Interviewer: We start with a minibinder against 3-dehydroquinate dehydratase.

The target sequence is: MMRAAVLHGPNLNRLGKRRPDKYGHATLADIERDIDDTAARIGVAVQHFQSNHEGSLIDWLHERQDALDLIVVNPAGLTPYGYSLLDALNDTGLPFAVVHISPFAAVDGRTREDIFAASATVYASGMGWRGYAHALEALTAKVTRTPAPGSDGLRERPQALDDTLT

The starting binder is: MKEPAEILSAIVYREKNGRTTVDVETEEHEFQLGVRLDSPEEDFELDPHLKNGQYARVVLSLDEDGEPAAEVEVINR

Predicted structure:
């Protein structure tokens, strides 16, 4: 079973409470349930962590990365400057997906860089809060098509059929 | 049943890290999806959920010359 972390950056714990006329009514807990439902359907174990502190996201990852196969991250406000979190993600050697709820490239006329994008296997932007589940599904599908290190790919071992003495 | 939203643009490109990425604009929605594809044998399909209960059917691929390709359709469901 693939094991994934979903990391939620600053202020995402406030979804559904701030400006619901602009960001909708879904809370982080609602989003986590949607992700968990998708994860159960595709056979992925998920751990969620949200912090407003870059260092806490890093520490959480350091503590758990050996038990992970996949990472989905919404860096939120860290997107243009969270180099320490980016370094931690890259140092895991694990494939990761970047998620933005709103269309990042269209917001503010591209006045800020997404420093996480170049390292990401999957990039999902502007799909709203369901973008997390879509990114998890896409990343899982990509990784399962590429065999893990030390695997020769999926190959059914031929069952000794009831072969006759032909 | 509501008519599918019209796609105003679908711009596909290949990024230096090997992602095939499409930037999609419809009448009601704007989104970006990229997946790293390593060979022409890899097709990737996903149906992202959009506003108003519609889906985008997105297929990302590479042609035999390594150039990026995308098929995008908005569907109701």
């Amino acid at each position: 079973m693939m094991r994934a972390a979903v990391l939620h950056g600053p202020n995402l714990n406030r979804l559904g409470k701030r400006r619901p006329d602009k960001y909708g009514h879904a809370t982080l807990a609602d989003i986590e349930r949607d992700i968990d439902d998708t994860a159960a359907r595709i056979g992925v174990a998920v751990q969620h962590f949200q912090s407003n502190h870059e260092g806490s996201l890093i520490d959480w990852l350091h503590e758990r990365q050996d038990a992970l196969d996949l990472i989905v991250v919404n860096p939120a406000g860290l997107t243009p400057y969270g180099y320490s979190l980016l370094d931690a993600l890259n140092d895991t050697g694990l494939p990761f997906a970047v998620v933005h709820i709103s269309p990042f490239a269209a917001v503010d006329g591209r006045t800020r860089e997404d420093i996480f994008a170049a390292s990401a296997t999957v990039y999902a932007s502007g799909m709203g809060w369901r973008g997390y589940a879509h990114a998890l599904e896409a990343l899982t599908a990509k990784v399962t098509r590429t065999p893990a290190p030390g695997s020769d790919g999926l190959r059914e071992r031929p069952q000794a059929l009831d072969d006759t003495l032909t | 049943m509501k008519e599918p939203a019209e796609i105003l643009s679908a711009i596909v490109y290949r990024e230096k890290n090997g992602r095939t990425t499409v930037d999609v604009e419809t009448e009601e929605h704007e989104f970006q999806l990229g997946v790293r594809l390593d060979s022409p044998e890899e097709d990737f399909e996903l149906d992202p959920h959009l506003k108003n209960g519609q889906y985008a059917r997105v297929v990302l691929s590479l042609d035999e010359d390594g150039e990026p390709a995308a098929e995008v359709e908005v569907i109701n469901r």

How does it sit?

Designer: Its third strand pairs with a target strand, with backbone hydrogen bonds from binder Q32, G34 and R36 to target S125, Y123 and T121. Its fourth strand lays F44 and L46 against a target helix, and an acidic loop meets target K142. Every residue I number above 100 is the target's, and the rest are the binder's. All structures and changes in binding here are computed predictions, not measurements.

Interviewer: What happens with F44R?

Designer: F44 rests on A138 and A141 of that helix. Arginine is predicted to impair binding greatly, so the start remains the parent, the best design so far. No reliable pose emerges, probably because a patch of alanines offers nothing to offset a buried charge.

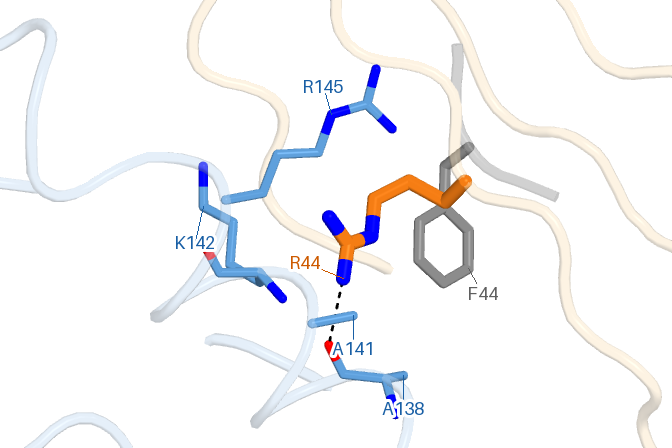
F44R beside target A138 and A141, with the old side chain gray, the new one orange and target residues blue. Throughout, dashed lines are the polar contacts of just the one model drawn; only those that persist from model to model count as bonds in the text.

Interviewer: And P48V, along the same strand?

Designer: P48 lies against target M127. Valine is predicted to improve binding greatly, and this design becomes the parent. It touches the same methionine, so the benefit may lie in the backbone: valine suits a strand, whereas proline constrains it and lacks an amide hydrogen.

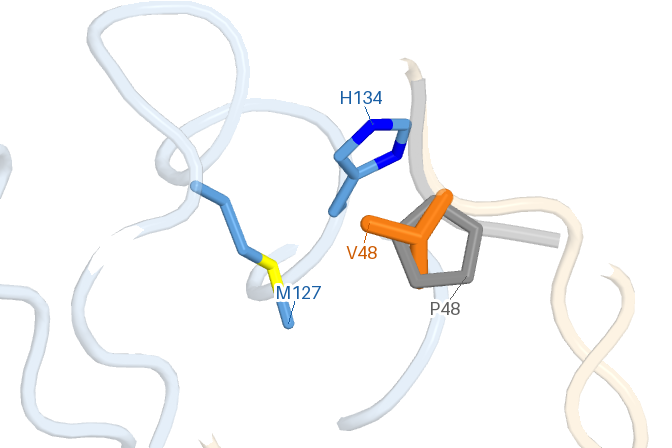
P48V with target M127 and H134.

Interviewer: What about F44L?

Designer: This again replaces the ring on A138 and A141. It is predicted to improve binding and is carried forward. Leucine keeps the A138 contact, and neighboring D43 gains a salt bridge and a backbone hydrogen bond with R145, though N17 loses its bond to A120. A smaller hydrophobic side chain may let the adjoining loop settle against the helix.

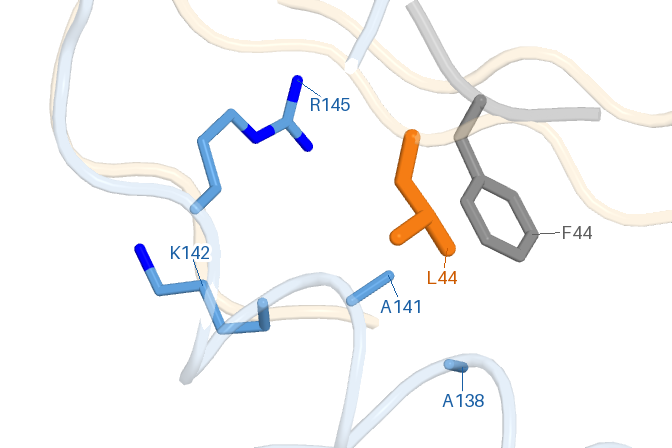
F44L with target A138, A141 and R145.

Interviewer: How does D43R fare?

Designer: It removes the loop aspartate that pairs with R145, yet binding is predicted to stay about the same, and the parent stays. Arginine finds no lasting contact, while N17 regains its bond to A120. That salt bridge may be worth little, as is common for charges exposed to water.

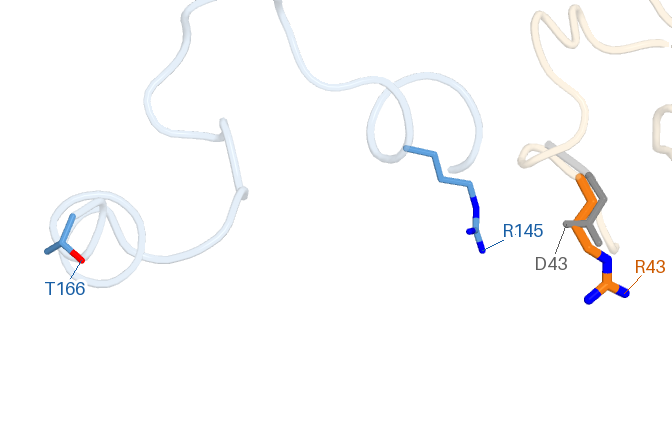
D43R with target R145 and T166.

Interviewer: What does G34F+H49E do?

Designer: G34 pairs with the backbone of Y123. H49, on the fourth strand, touches R130 and bonds to H134 through its own backbone. Together the mutations are predicted to impair binding severely. Phenylalanine adds contact with Y123 and glutamate forms a salt bridge with R130, but N17 loses its packing against A118, and R19 against T121. The ring may crowd those neighbors, although this design cannot separate the two mutations.

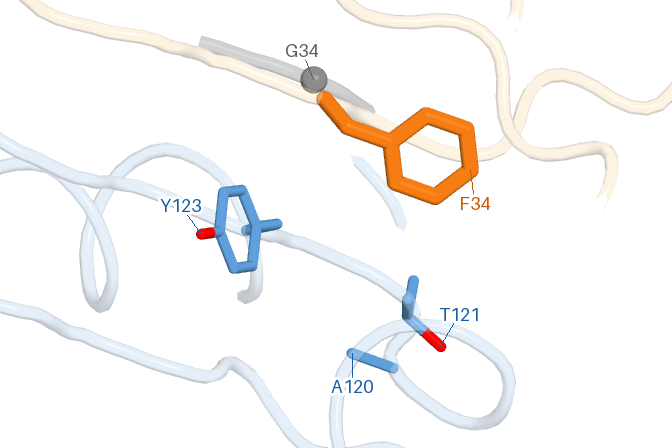
G34F with target A120, T121 and Y123.

Interviewer: And N17V+H49Y?

Designer: N17, in a loop, touches A118 and hydrogen bonds to its backbone, while H49 meets R130 and H134. This pair is predicted to impair binding. Tyrosine preserves the histidine's contacts, and valine still touches A118 but has no side-chain amide to bond with it. That loss is a plausible cause, though tyrosine may contribute.

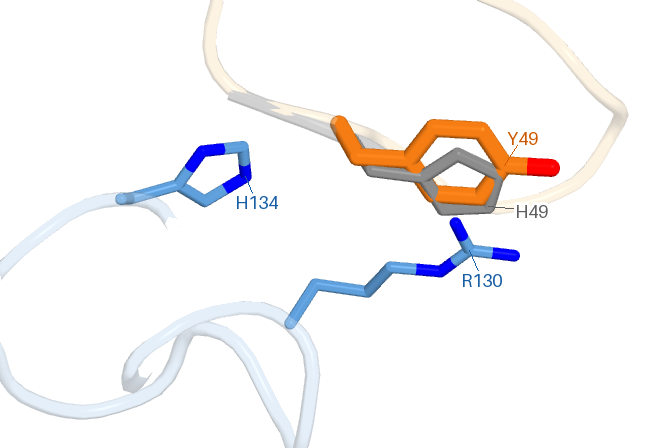
H49Y with target R130 and H134.

Interviewer: What about G34M alone?

Designer: The glycine contributes just its backbone pairing with Y123. Methionine is predicted to impair binding. It reaches the whole stretch from A120 to Y123, but N17 loses A118, and R19 gives up its bond to A120 while picking up other contacts. I infer that glycine leaves room for those neighbors, and that added contact does not repay disturbing them.

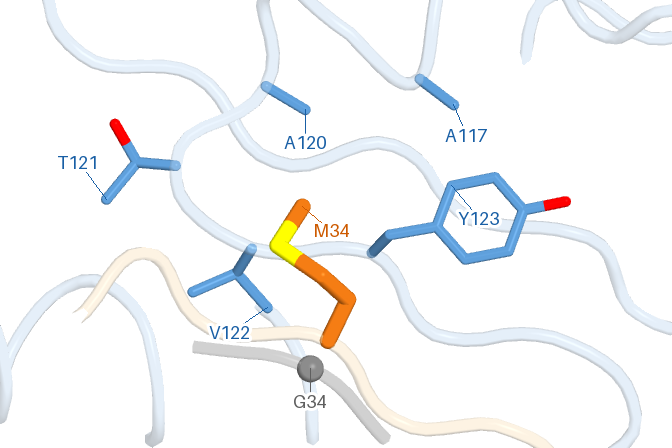
G34M with target A120, T121, V122 and Y123.

Interviewer: How does L37D+L44S compare with the parent?

Designer: L37, in a loop, only grazes K142, and L44 sits on A138. The design is predicted to impair binding greatly. Aspartate still just brushes K142, serine makes no steady contact, and the D43 salt bridge disappears. Losing hydrophobic cover on the helix would fit the other results at 44, but L37D could carry its own cost.

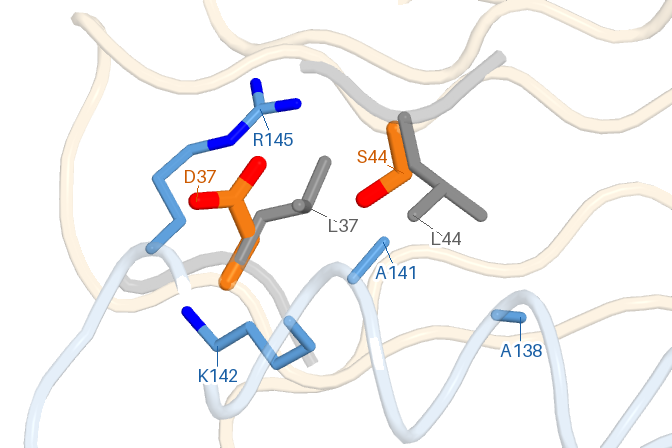
L37D+L44S with target A138, A141, K142 and R145.

Interviewer: And G34Y+D38L?

Designer: G34 pairs with Y123, and loop residue D38 forms a salt bridge with K142. Changing both is predicted to impair binding sharply. There is no dependable pose to inspect. Crowding at 34 would agree with the methionine result, and removing a charge partner of K142 may add to it.

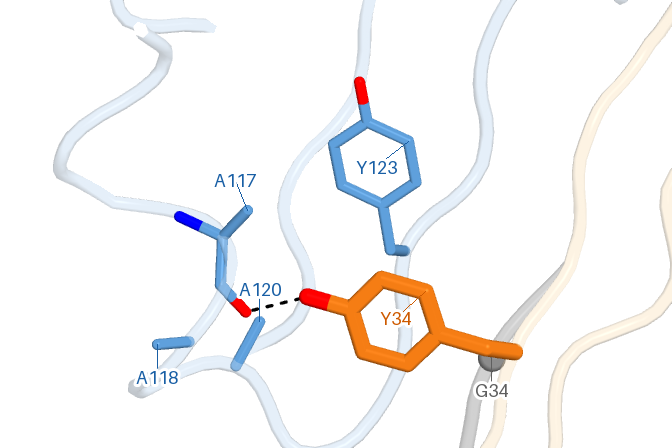
G34Y with target A117, A118, A120 and Y123.

Interviewer: What comes of D43F?

Designer: The aspartate's partner is again R145. Predicted binding is essentially unchanged, so the parent keeps D43. Phenylalanine makes no persistent contact with the target. With both a positive and an aromatic replacement tolerated, this side chain seems to matter little.

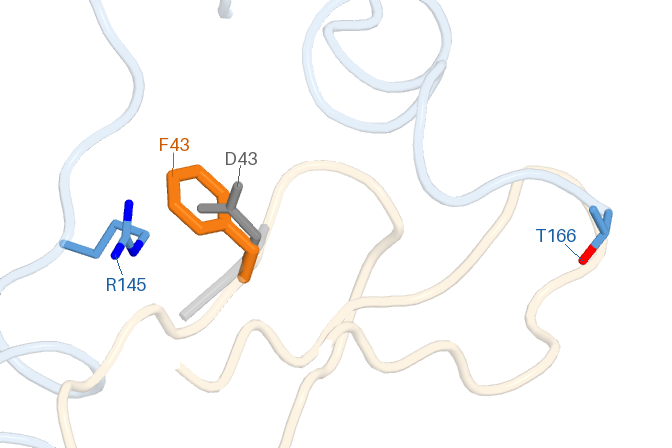
D43F with target R145 and T166.

Interviewer: And V48Y?

Designer: V48 rests against M127. Tyrosine there is predicted to impair binding. It touches both M127 and H134, but the backbone of H49 loses its hydrogen bond to H134. The larger ring may push this end of the strand out of place, where compact valine fits.

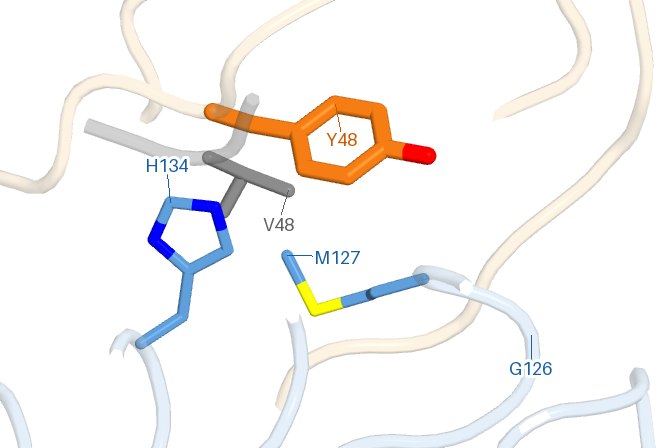
V48Y with target G126, M127 and H134.

Interviewer: What does L46S do?

Designer: In the parent, L46 lies against H134 and E137 on the helix. Serine is predicted to impair binding. It holds no steady contact, and E30 also loses touch with P103. Serine is probably too short and polar to cover the surface that leucine does.

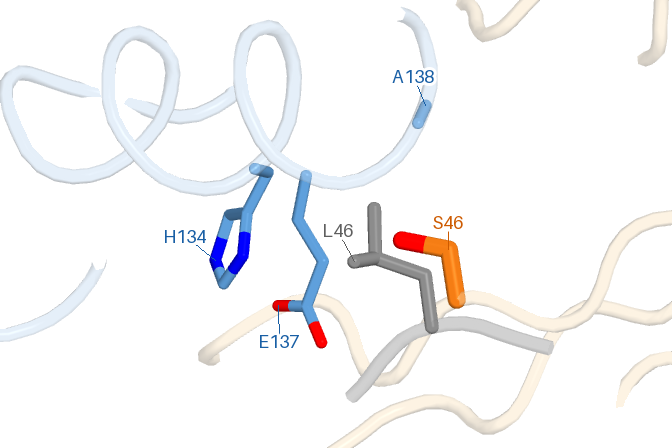
L46S with target H134, E137 and A138.

Interviewer: Back on the third strand, what about L33R?

Designer: L33 contacts M127. This mutation is predicted to impair binding greatly, and it leaves no trustworthy pose. The likely difficulty is placing a charge in hydrophobic packing right beside the paired strands.

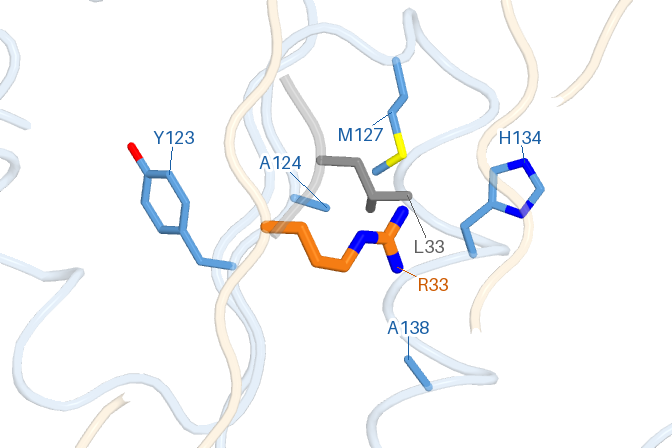
L33R with target Y123, A124, M127 and H134.

Interviewer: How about E30N+L46W?

Designer: E30, on the third strand, touches P103, and L46 meets H134 and E137. The combination is predicted to impair binding severely. Asparagine only skims P103 and G126, while tryptophan leaves the leucine's partners for A138. The indole may be too large for the site, though this pair alone cannot assign the blame.

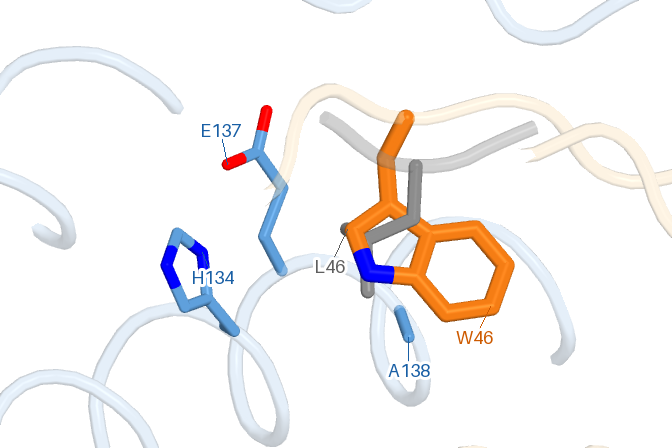
L46W with target H134, E137 and A138.

Interviewer: And H29D+Q32I?

Designer: Both are on the third strand. H29 scarcely reaches G126, while Q32 lies against Y123 and pairs with the backbone of S125. The design is predicted to improve binding and becomes the parent. Isoleucine keeps the glutamine's contacts and aspartate has no steady ones. Elsewhere, H49 gains a hydrogen bond to R130 and E30 leaves P103. Isoleucine favors strands and may suit the tyrosine ring better, but neither mutation can take the credit alone.

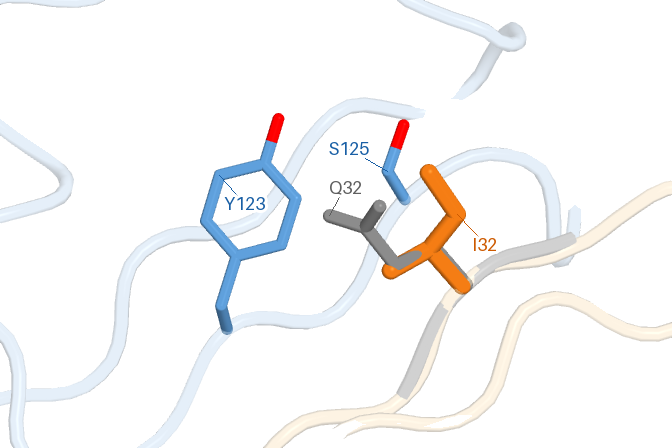
Q32I with target Y123 and S125.

Interviewer: What happens with R19K+L46F?

Designer: R19, on the second strand, bonds to the backbones of A117 and A120 and touches T121 and Y123. L46 still lies on H134 and E137. These mutations are predicted to impair binding greatly. Lysine retains the hydrogen bonds and trades T121 for V122. Phenylalanine shifts to A138, as tryptophan does, and H49 loses its bond to R130. That resemblance makes me suspect the ring, without clearing the lysine.

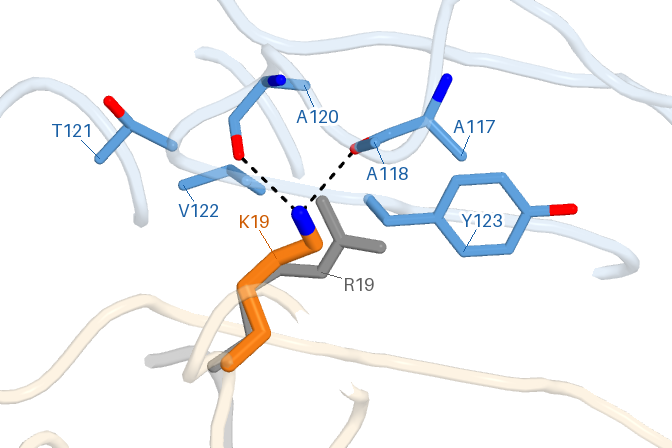
R19K with target A117, A120, T121, V122 and Y123.

Interviewer: And L46W by itself?

Designer: Only the leucine on H134 and E137 changes, and that is predicted to impair binding greatly. Tryptophan again moves onto A138, while L44 loses that alanine and H49 loses its bond to R130. So this mutation is costly without E30N, probably because its bulk intrudes on the place of L44.

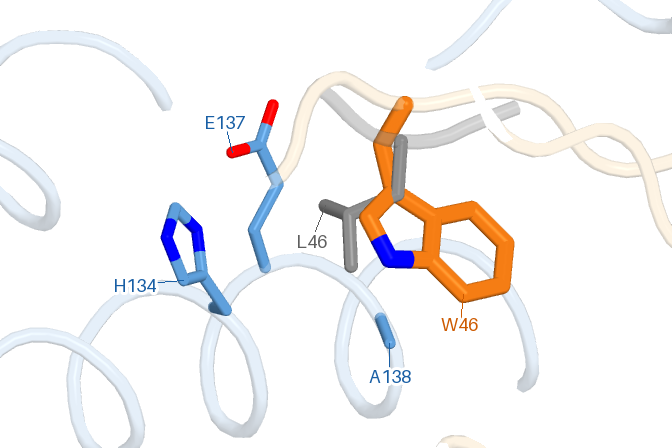
L46W with target H134, E137 and A138.

Interviewer: What does I32Q+H49P do?

Designer: I32 touches Y123 and pairs with S125, while H49 hydrogen bonds to R130 and, through its backbone, to H134. The pair is predicted to impair binding sharply. Glutamine keeps the contacts at 32. Proline touches R130 and H134 but bonds to neither, and L46 loses E137. Proline's missing amide hydrogen and rigid ring could explain this, though the return to glutamine may also cost something.

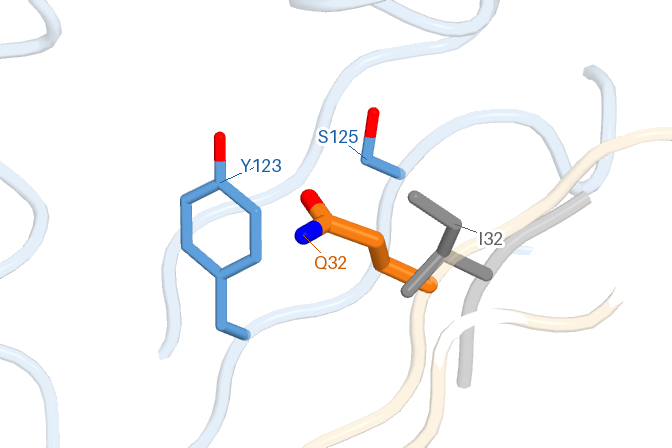
I32Q with target Y123 and S125.

Interviewer: Which design comes out best overall?

Designer: The one carrying H29D+Q32I+F44L+P48V. Relative to the start, these mutations are predicted to improve binding greatly, and the interface is modelled with confidence.

Its sequence is: MKEPAEILSAIVYREKNGRTTVDVETEEDEFILGVRLDSPEEDLELDVHLKNGQYARVVLSLDEDGEPAAEVEVINR

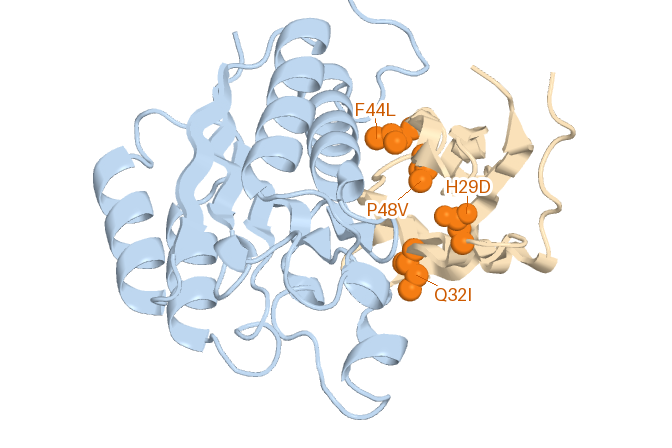
The final complex, with the target pale blue, the binder pale orange and side chains that differ from the start as orange spheres.

Interviewer: So what does this target want from a binder?

Designer: The predictions favor a strand paired with target T121, Y123 and S125 through binder positions 36, 34 and 32. Along it they favor glycine at 34, leucine at 33 against M127, and isoleucine at 32, at least alongside D29. The best design also keeps N17 and R19 donating hydrogen bonds to the target backbone, and acidic residues near K142, though their separate worth is untested.

On the fourth strand, they favor hydrophobic side chains of moderate size: leucine at 44 on A138, leucine at 46 on H134 and E137, and valine at 48 on M127, followed by H49 with its backbone bond to H134. Position 43 appears tolerant. They disfavor arginine at 33 or 44, bulk at 34, a small polar residue or a large ring at 46, and proline or tyrosine at 48. A side chain that touches more of this target can still impair predicted binding when its neighbors lose their hold.